A proline in an exposed loop, with leucines and a phenylalanine nearby, marks a site on the urease accessory protein UreE of Helicobacter acinonychis. The binder is a nanobody, numbered sequentially along its chain, as is the target. All structures and outcomes here are predictions from a structural model, plausible but untested by experiment.

Target: MIIERLTGNLRDLNPLDFKVDYVDLEWFETRKKIARFKTRQGKDIAIRLKDAPKLGLSQGDILFKEEKEIIAINILDSEVIHIQAKSVAEVAKICYEIGNRHATLYYGESQFEFKTPFEKPTLALLEKLGVQNRVLSSKLDSKERLTVSMPHNEPNFKVSLASDFKVVMK

Starting nanobody: EVQLVESGGGLVQPGGSLRLSCAASGFIISKEMMSWVRQAPGKGLEWIGRIETSGSTTYNPSLQSLVTISRDNSKNTLYLQMNSLRAEDTATYYCAREDKDTFLLDYWGQGTTVTVSS

In silico complex, binder last:
Amino acid sequence: MIIERLTGNLRDLNPLDFKVDYVDLEWFETRKKIARFKTRQGKDIAIRLKDAPKLGLSQGDILFKEEKEIIAINILDSEVIHIQAKSVAEVAKICYEIGNRHATLYYGESQFEFKTPFEKPTLALLEKLGVQNRVLSSKLDSKERLTVSMPHNEPNFKVSLASDFKVVMK
Amino acid sequence: EVQLVESGGGLVQPGGSLRLSCAASGFIISKEMMSWVRQAPGKGLEWIGRIETSGSTTYNPSLQSLVTISRDNSKNTLYLQMNSLRAEDTATYYCAREDKDTFLLDYWGQGTTVTVSS
Repeated sequence: MIIERLTGNLRDLNPLDFKVDYVDLEWFETRKKIARFKTRQGKDIAIRLKDAPKLGLSQGDILFKEEKEIIAINILDSEVIHIQAKSVAEVAKICYEIGNRHATLYYGESQFEFKTPFEKPTLALLEKLGVQNRVLSSKLDSKERLTVSMPHNEPNFKVSLASDFKVVMK
Repeated sequence: EVQLVESGGGLVQPGGSLRLSCAASGFIISKEMMSWVRQAPGKGLEWIGRIETSGSTTYNPSLQSLVTISRDNSKNTLYLQMNSLRAEDTATYYCAREDKDTFLLDYWGQGTTVTVSS
């Protein structure tokens, strides 16, 4: 099936009213507008999003909903650096340094808390700055991403996904 | 270990009010989405409403005029205020945690029984 627009998010549904099949994505796959995926139940789906979310596909975004059967997005856990700033000055320094490296930054759950994908150079930078941090498996949800006014380099995407999925339905 | 313990159930007359409590342990209640669900004898589960991490509440439209969900973060406790109770509100009432990733109810209390009878 081909999905051209999202139809909502699981967060907005009655939790007793649906049965969900998931497409599992890495955090760096959430900005694709054209792609093919396989659901956990083995269904083949394609997306060709006309009005893709600016921040990318988010946790629980609904690709397909008919009656009480739903296909939705799950963002897989990954290695994440959790960063705890102690002051506005530290927040400014962290945002400046991470931004200068073109790394992706996300809001954390509390004030002055941030998340960024694990990279050895990024961790080394935070250690050099004396910024409190820890590395653990967690989720980088697109809705928590800090935006930039001018697009920078993004993770590479595979333009040839259509060629990887021939017309044969499998 | 995650635990949810409901209390405050009992017998109440029609038109009466009751406040149920759900004491949480093993997690911080204000950092999770929490729901109330009920099951009348011989009936299926009925979702009552949820409170989000922000404190925003959403209710089942059929119940929203009768119920209020709140929490006390210092006591790590969720509340369900019910007013103008009717015989059909007789049920076992459960608090449950919604998984922040799947939005399904992953942890349930044992429930507290409310009987509305004259």

That proline, the target's Pro15, meets the binder's framework Trp47 and CDR3 residues Glu98 and Leu105. Each mutant is made from the working design, the best so far.

## Mutant 1: T57K + F103Y

The binder's Thr57, in CDR2, has no steady contact, while Phe103 in CDR3 rests on the target's Leu10 and Arg11. Once T57K + F103Y is made, the binder is predicted to grip more loosely than the starting design. No reliable pose emerges to explain why.

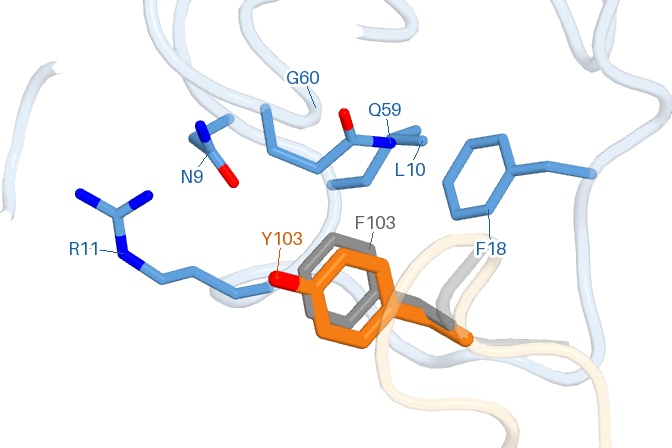
F103Y, with the old side chain gray and the new orange, near target residues Leu10, Arg11 and Gln59 in blue. Dashes in these pictures mark polar contacts in a single prediction; the text follows the consensus of the predictions, so the two can differ.

## Mutant 2: D101E + T102F

In CDR3, Asp101 forms a salt bridge with the target's Lys139, and Thr102 lies against its Tyr22. When D101E + T102F is modeled, the complex is essentially unaffected, and neither change is kept. The bridge and both backbone hydrogen bonds survive, and Phe102 also reaches the target's Asn74. Preserved charge and backbone bonding probably explain the tolerance.

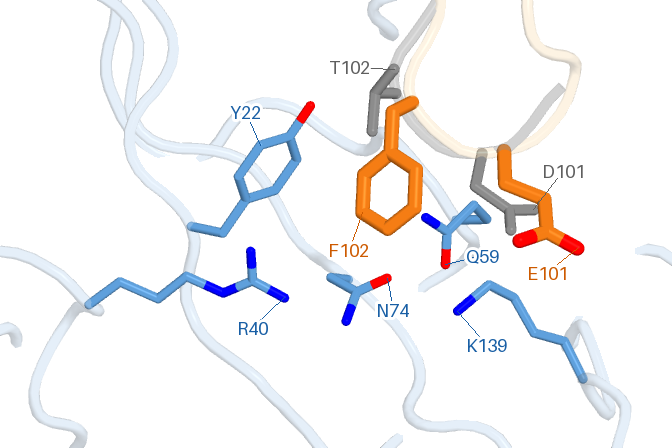
D101E + T102F near the target's Tyr22, Asn74 and Lys139.

## Mutant 3: F103V + L105V

The binder's Phe103 covers the target's Leu10 and Arg11, and Leu105 its Pro15. Benchmarked against the working design, F103V + L105V ranks slightly lower for predicted binding. The pose is uncertain, but valines may be too short to reach these surfaces.

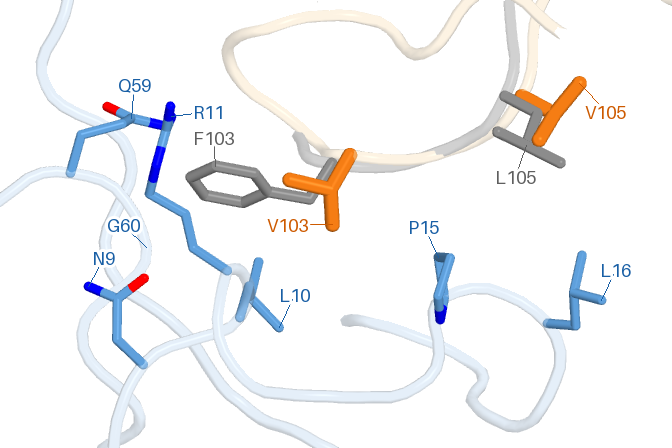
F103V + L105V near the target's Leu10, Arg11 and Pro15.

## Mutant 4: R50S + T102M

Arg50 in CDR2 hydrogen-bonds to the target's Leu13 backbone, and Thr102 meets the target's Tyr22. Set against the working design, R50S + T102M is predicted to be a weaker binder. It has no dependable pose, though serine plausibly cannot span the distance that arginine does.

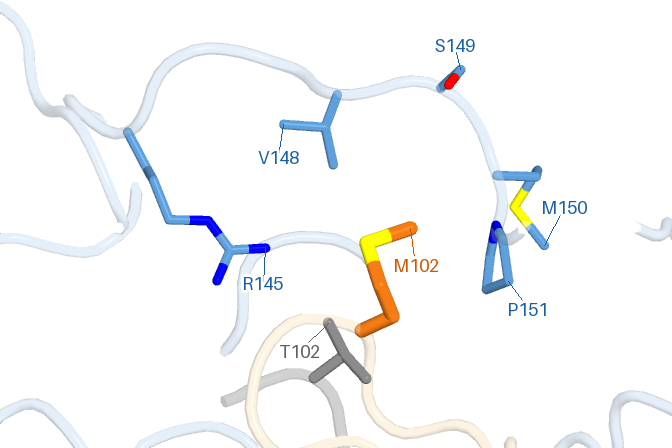
T102M near the target's Val148, Met150 and Pro151, with the old binder laid onto the new pose.

## Mutant 5: K31R + E98H

Lys31 in CDR1 grazes the target's Glu109, and Glu98 sits against the target's Pro15. Once K31R + E98H is made, the binder is expected to grip far more tightly, and it becomes the working design. Arg31 remains peripheral and His98 stays on the proline, while Phe103 and Leu104 gain contacts with the target's Gln59 and Pro15, respectively. A largely neutral ring may suit the nonpolar proline better than a carboxylate does, although neither change is tested alone.

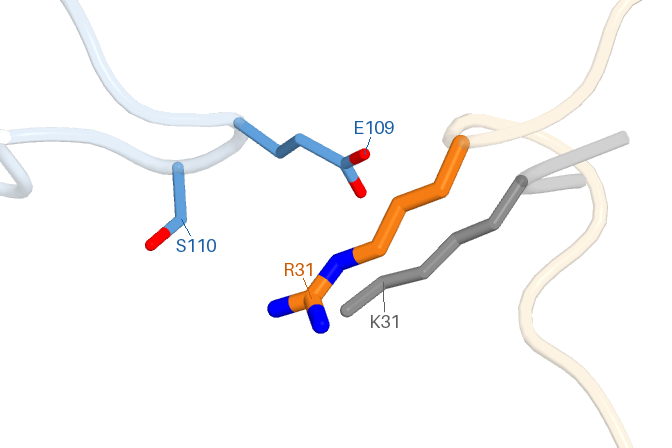
K31R near the target's Glu109 and Ser110.

## Mutant 6: R31N + F103Y

The binder's Arg31 brushes the target's Glu109 and Ser110, and Phe103 contacts its Leu10, Arg11 and Gln59. When R31N + F103Y is modeled, the complex is destabilized. Asn31 stays marginal, Tyr103 hydrogen-bonds to the target's Gln59 backbone, and the binder's Leu104 leaves the proline. The new bond may not repay the cost of stripping water from the hydroxyl.

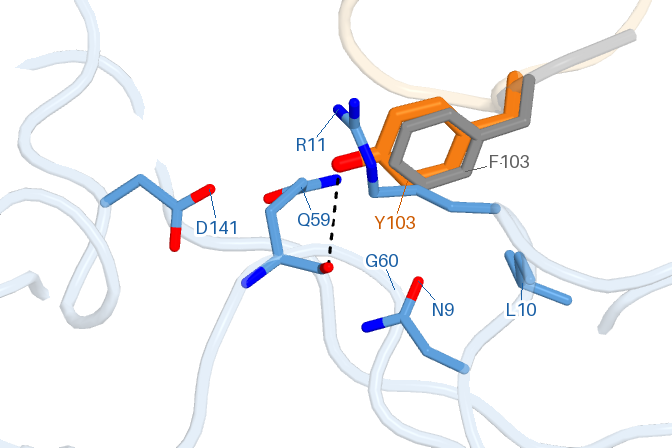
F103Y near the target's Leu10, Gln59 and Gly60.

## Mutant 7: M33I + F103Y

Met33 in CDR1 and Phe103 both lean on the target's Arg11. Against the working design, M33I + F103Y ranks far lower for predicted binding. Ile33 makes no steady contact, and Tyr103 loses the target's Gln59. Branched isoleucine probably lacks methionine's flexible reach.

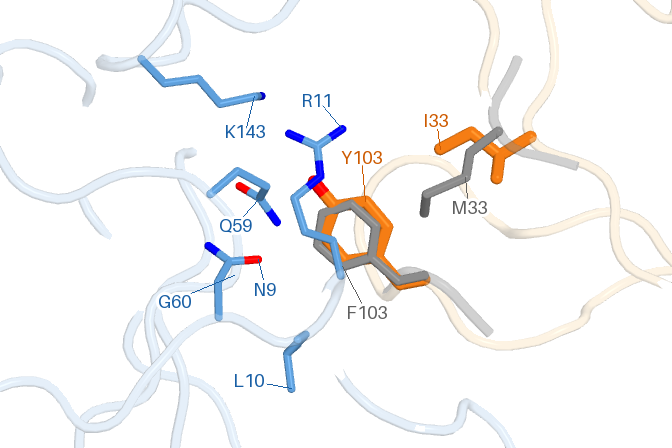
M33I + F103Y near the target's Leu10, Arg11 and Gln59.

## Mutant 8: H98L + K100Y

In CDR3, His98 touches the target's Pro15, and Lys100 forms a salt bridge with its Glu109. H98L + K100Y is computed to be a far weaker binder than the working design. Its pose is unresolved, but tyrosine cannot keep the salt bridge, and losing the histidine ring may add to the cost.

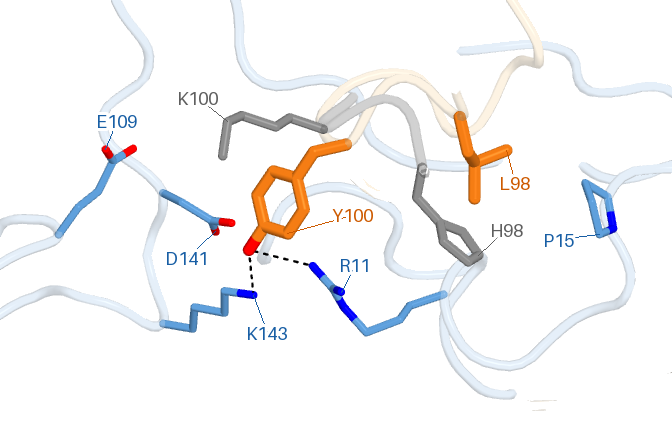
H98L + K100Y near the target's Pro15 and Glu109.

## Mutant 9: M33W + R50Q

The binder's Met33 rests on the target's Arg11, while Arg50 pairs with the target's Asp12 and bonds to the backbone on either side. Once M33W + R50Q is made, the predicted grip is far looser than the working design's. No trustworthy pose results; lost charge and added bulk could both contribute.

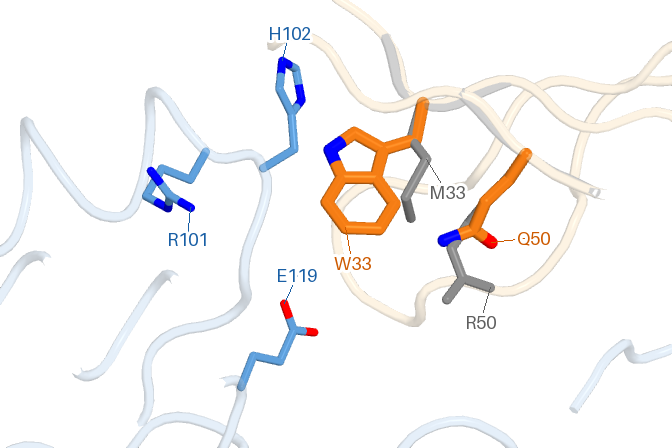
M33W + R50Q near the target's Arg101, His102 and Glu119, with the old binder laid onto the new pose.

## Mutant 10: R31K + L104S

The binder's Arg31 skims the target's Glu109 and Ser110, and Leu104 touches its Pro15 and Phe18. When R31K + L104S is modeled, the complex is slightly stabilized, and both changes enter the working design. Lys31 is marginal and Ser104 has no steady partner, so the contacts do not explain the gain. That lysine can return hints that His98 mattered more in mutant 5.

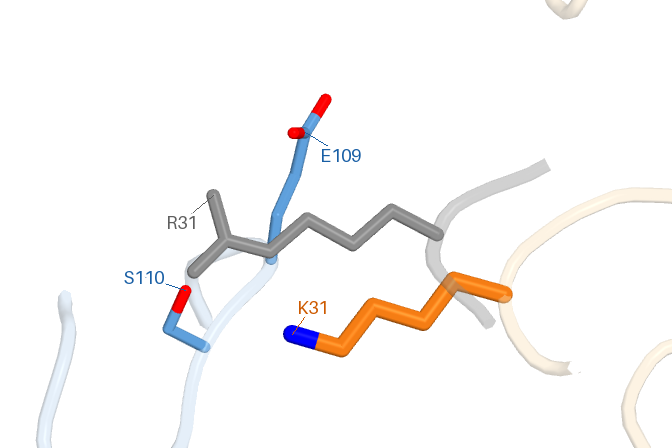
R31K near the target's Glu109 and Ser110.

## Mutant 11: M33W + F103Y

The binder's Met33 and Phe103 share the target's Arg11. Benchmarked against the working design, M33W + F103Y ranks lower for predicted binding. Both new rings keep that contact, but the binder's Arg50 loses its hydrogen bonds to the target's Asp12 and Leu13 backbone. The larger side chains may crowd it out of position.

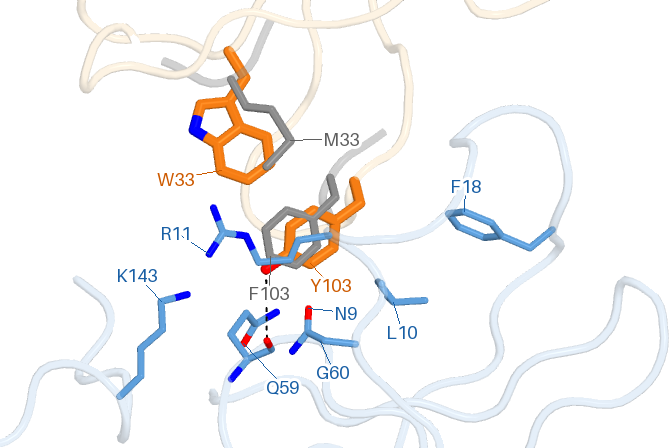
M33W + F103Y near the target's Leu10, Arg11 and Gln59.

## Mutant 12: T57K + S104G

Neither Thr57 nor Ser104 of the binder steadily touches the target. Set against the working design, T57K + S104G is predicted to be a roughly equivalent binder, and is not kept. The new residues make no steady contact either. This apparent tolerance of Lys57 points to Tyr103 as the likelier liability in mutant 1.

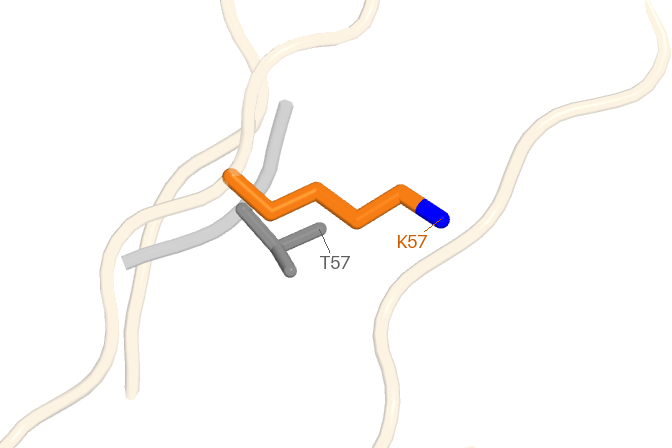
T57K, with no target residue close enough to draw.

## Mutant 13: K31Q + R50F

The binder's Lys31 grazes the target's Ser110, and Arg50 bonds to the target's backbone from Arg11 to Leu13. Once K31Q + R50F is made, the binder is expected to hold more loosely than the working design. Phe50 lies on the target's Arg11, and the pose shifts, bringing CDR2 serines to the target's Lys143 and Glu144. Their new hydrogen bonds apparently cannot replace those of arginine.

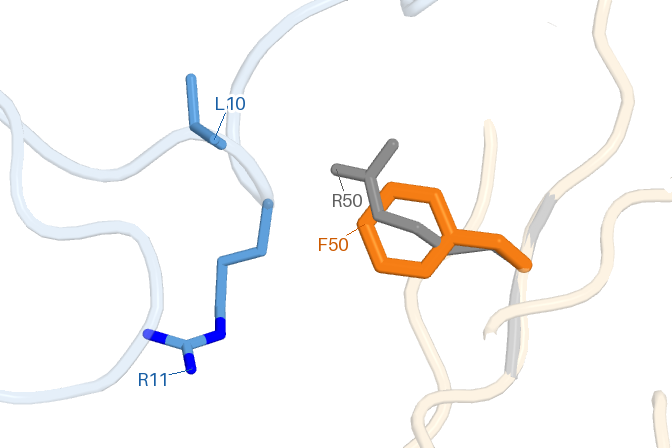
R50F near the target's Leu10 and Arg11, with the old binder laid onto the new pose.

## Mutant 14: M33D + F103L

The binder's Met33 and Phe103 together cover the target's Leu10 and Arg11. When M33D + F103L is modeled, the complex is greatly destabilized, with no reliable pose. Aspartate could in principle pair with arginine, but broad nonpolar contact may matter more here.

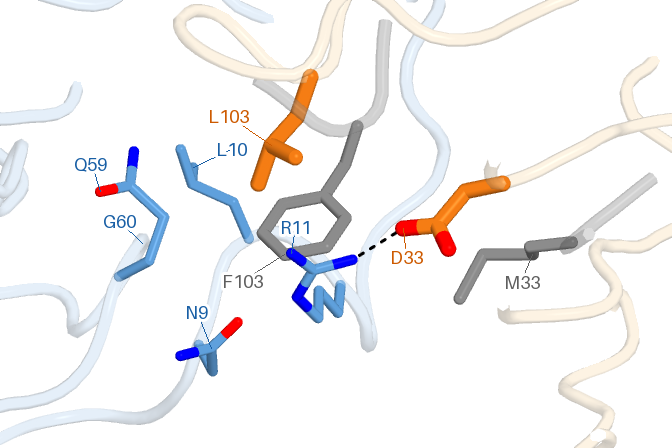
M33D + F103L near the target's Leu10, Arg11 and Gln59.

## Mutant 15: E32Y + S104Q

Glu32 in CDR1 and Ser104 in CDR3 both lack steady contacts. E32Y + S104Q ranks higher for predicted binding than the working design, and replaces it. Tyr32 finds no partner, but Gln104 lies against the target's Phe18 and hydrogen-bonds to its backbone, while the binder's Lys31 gains a salt bridge to the target's Glu109. Glutamine's length and polar tip probably help, though removing Glu32's charge may also favor the new bridge.

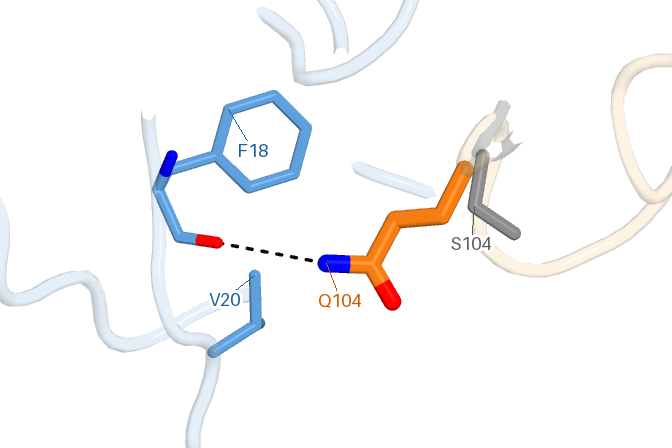
S104Q near the target's Phe18 and Val20.

## Mutant 16: M33I + Q104G

The binder's Met33 meets the target's Arg11, and Gln104 its Phe18. Set against the working design, M33I + Q104G is a weaker binder in the model. Ile33 scarcely reaches its partner and Gly104 has none, so both losses probably count.

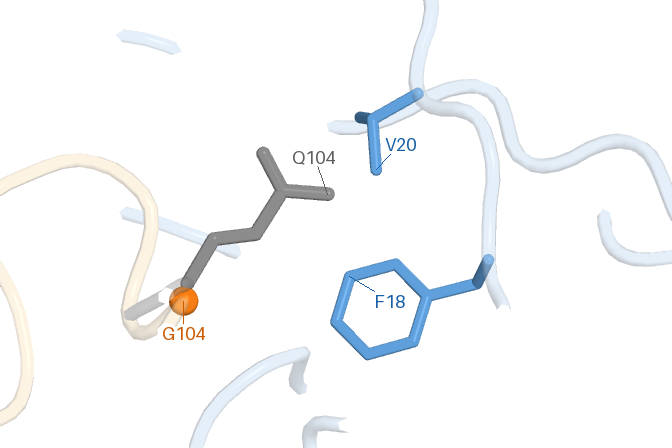
Q104G near the target's Phe18 and Val20.

## The final design and its site

The best design is mutant 15, which carries E32Y + E98H + L104Q relative to the start. It is predicted to bind far better than the starting nanobody, through a confidently modeled interface.

Final nanobody: EVQLVESGGGLVQPGGSLRLSCAASGFIISKYMMSWVRQAPGKGLEWIGRIETSGSTTYNPSLQSLVTISRDNSKNTLYLQMNSLRAEDTATYYCARHDKDTFQLDYWGQGTTVTVSS

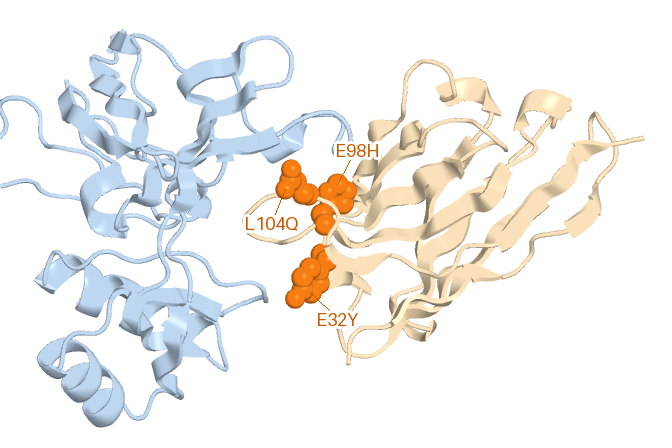
The final complex, with the target pale blue, the binder pale orange and side chains that differ from the start as orange spheres.

The predictions favor a binder that surrounds the target's Pro15 and Leu16 with rings and nonpolar side chains: His98 and Leu105 from CDR3, and Leu45, Trp47 and Trp108 from the framework. The target's Arg11 appears best served by flexible Met33 and aromatic Phe103. Long polar side chains on the binder, Arg50 and Gln104, reach exposed target backbone. Complementary charges complete the interface, with the binder's Lys31 and Lys100 facing the target's Glu109, and its Asp101 facing the target's Lys139.

Binder positions 57 and 102 seem more permissive. The predictions disfavor replacing Met33, Arg50 or Phe103, even when tyrosine at 103 adds a hydrogen bond, and they disfavor losing His98 and Lys100 together. Because every mutant pairs two changes, these preferences for single residues remain inferences.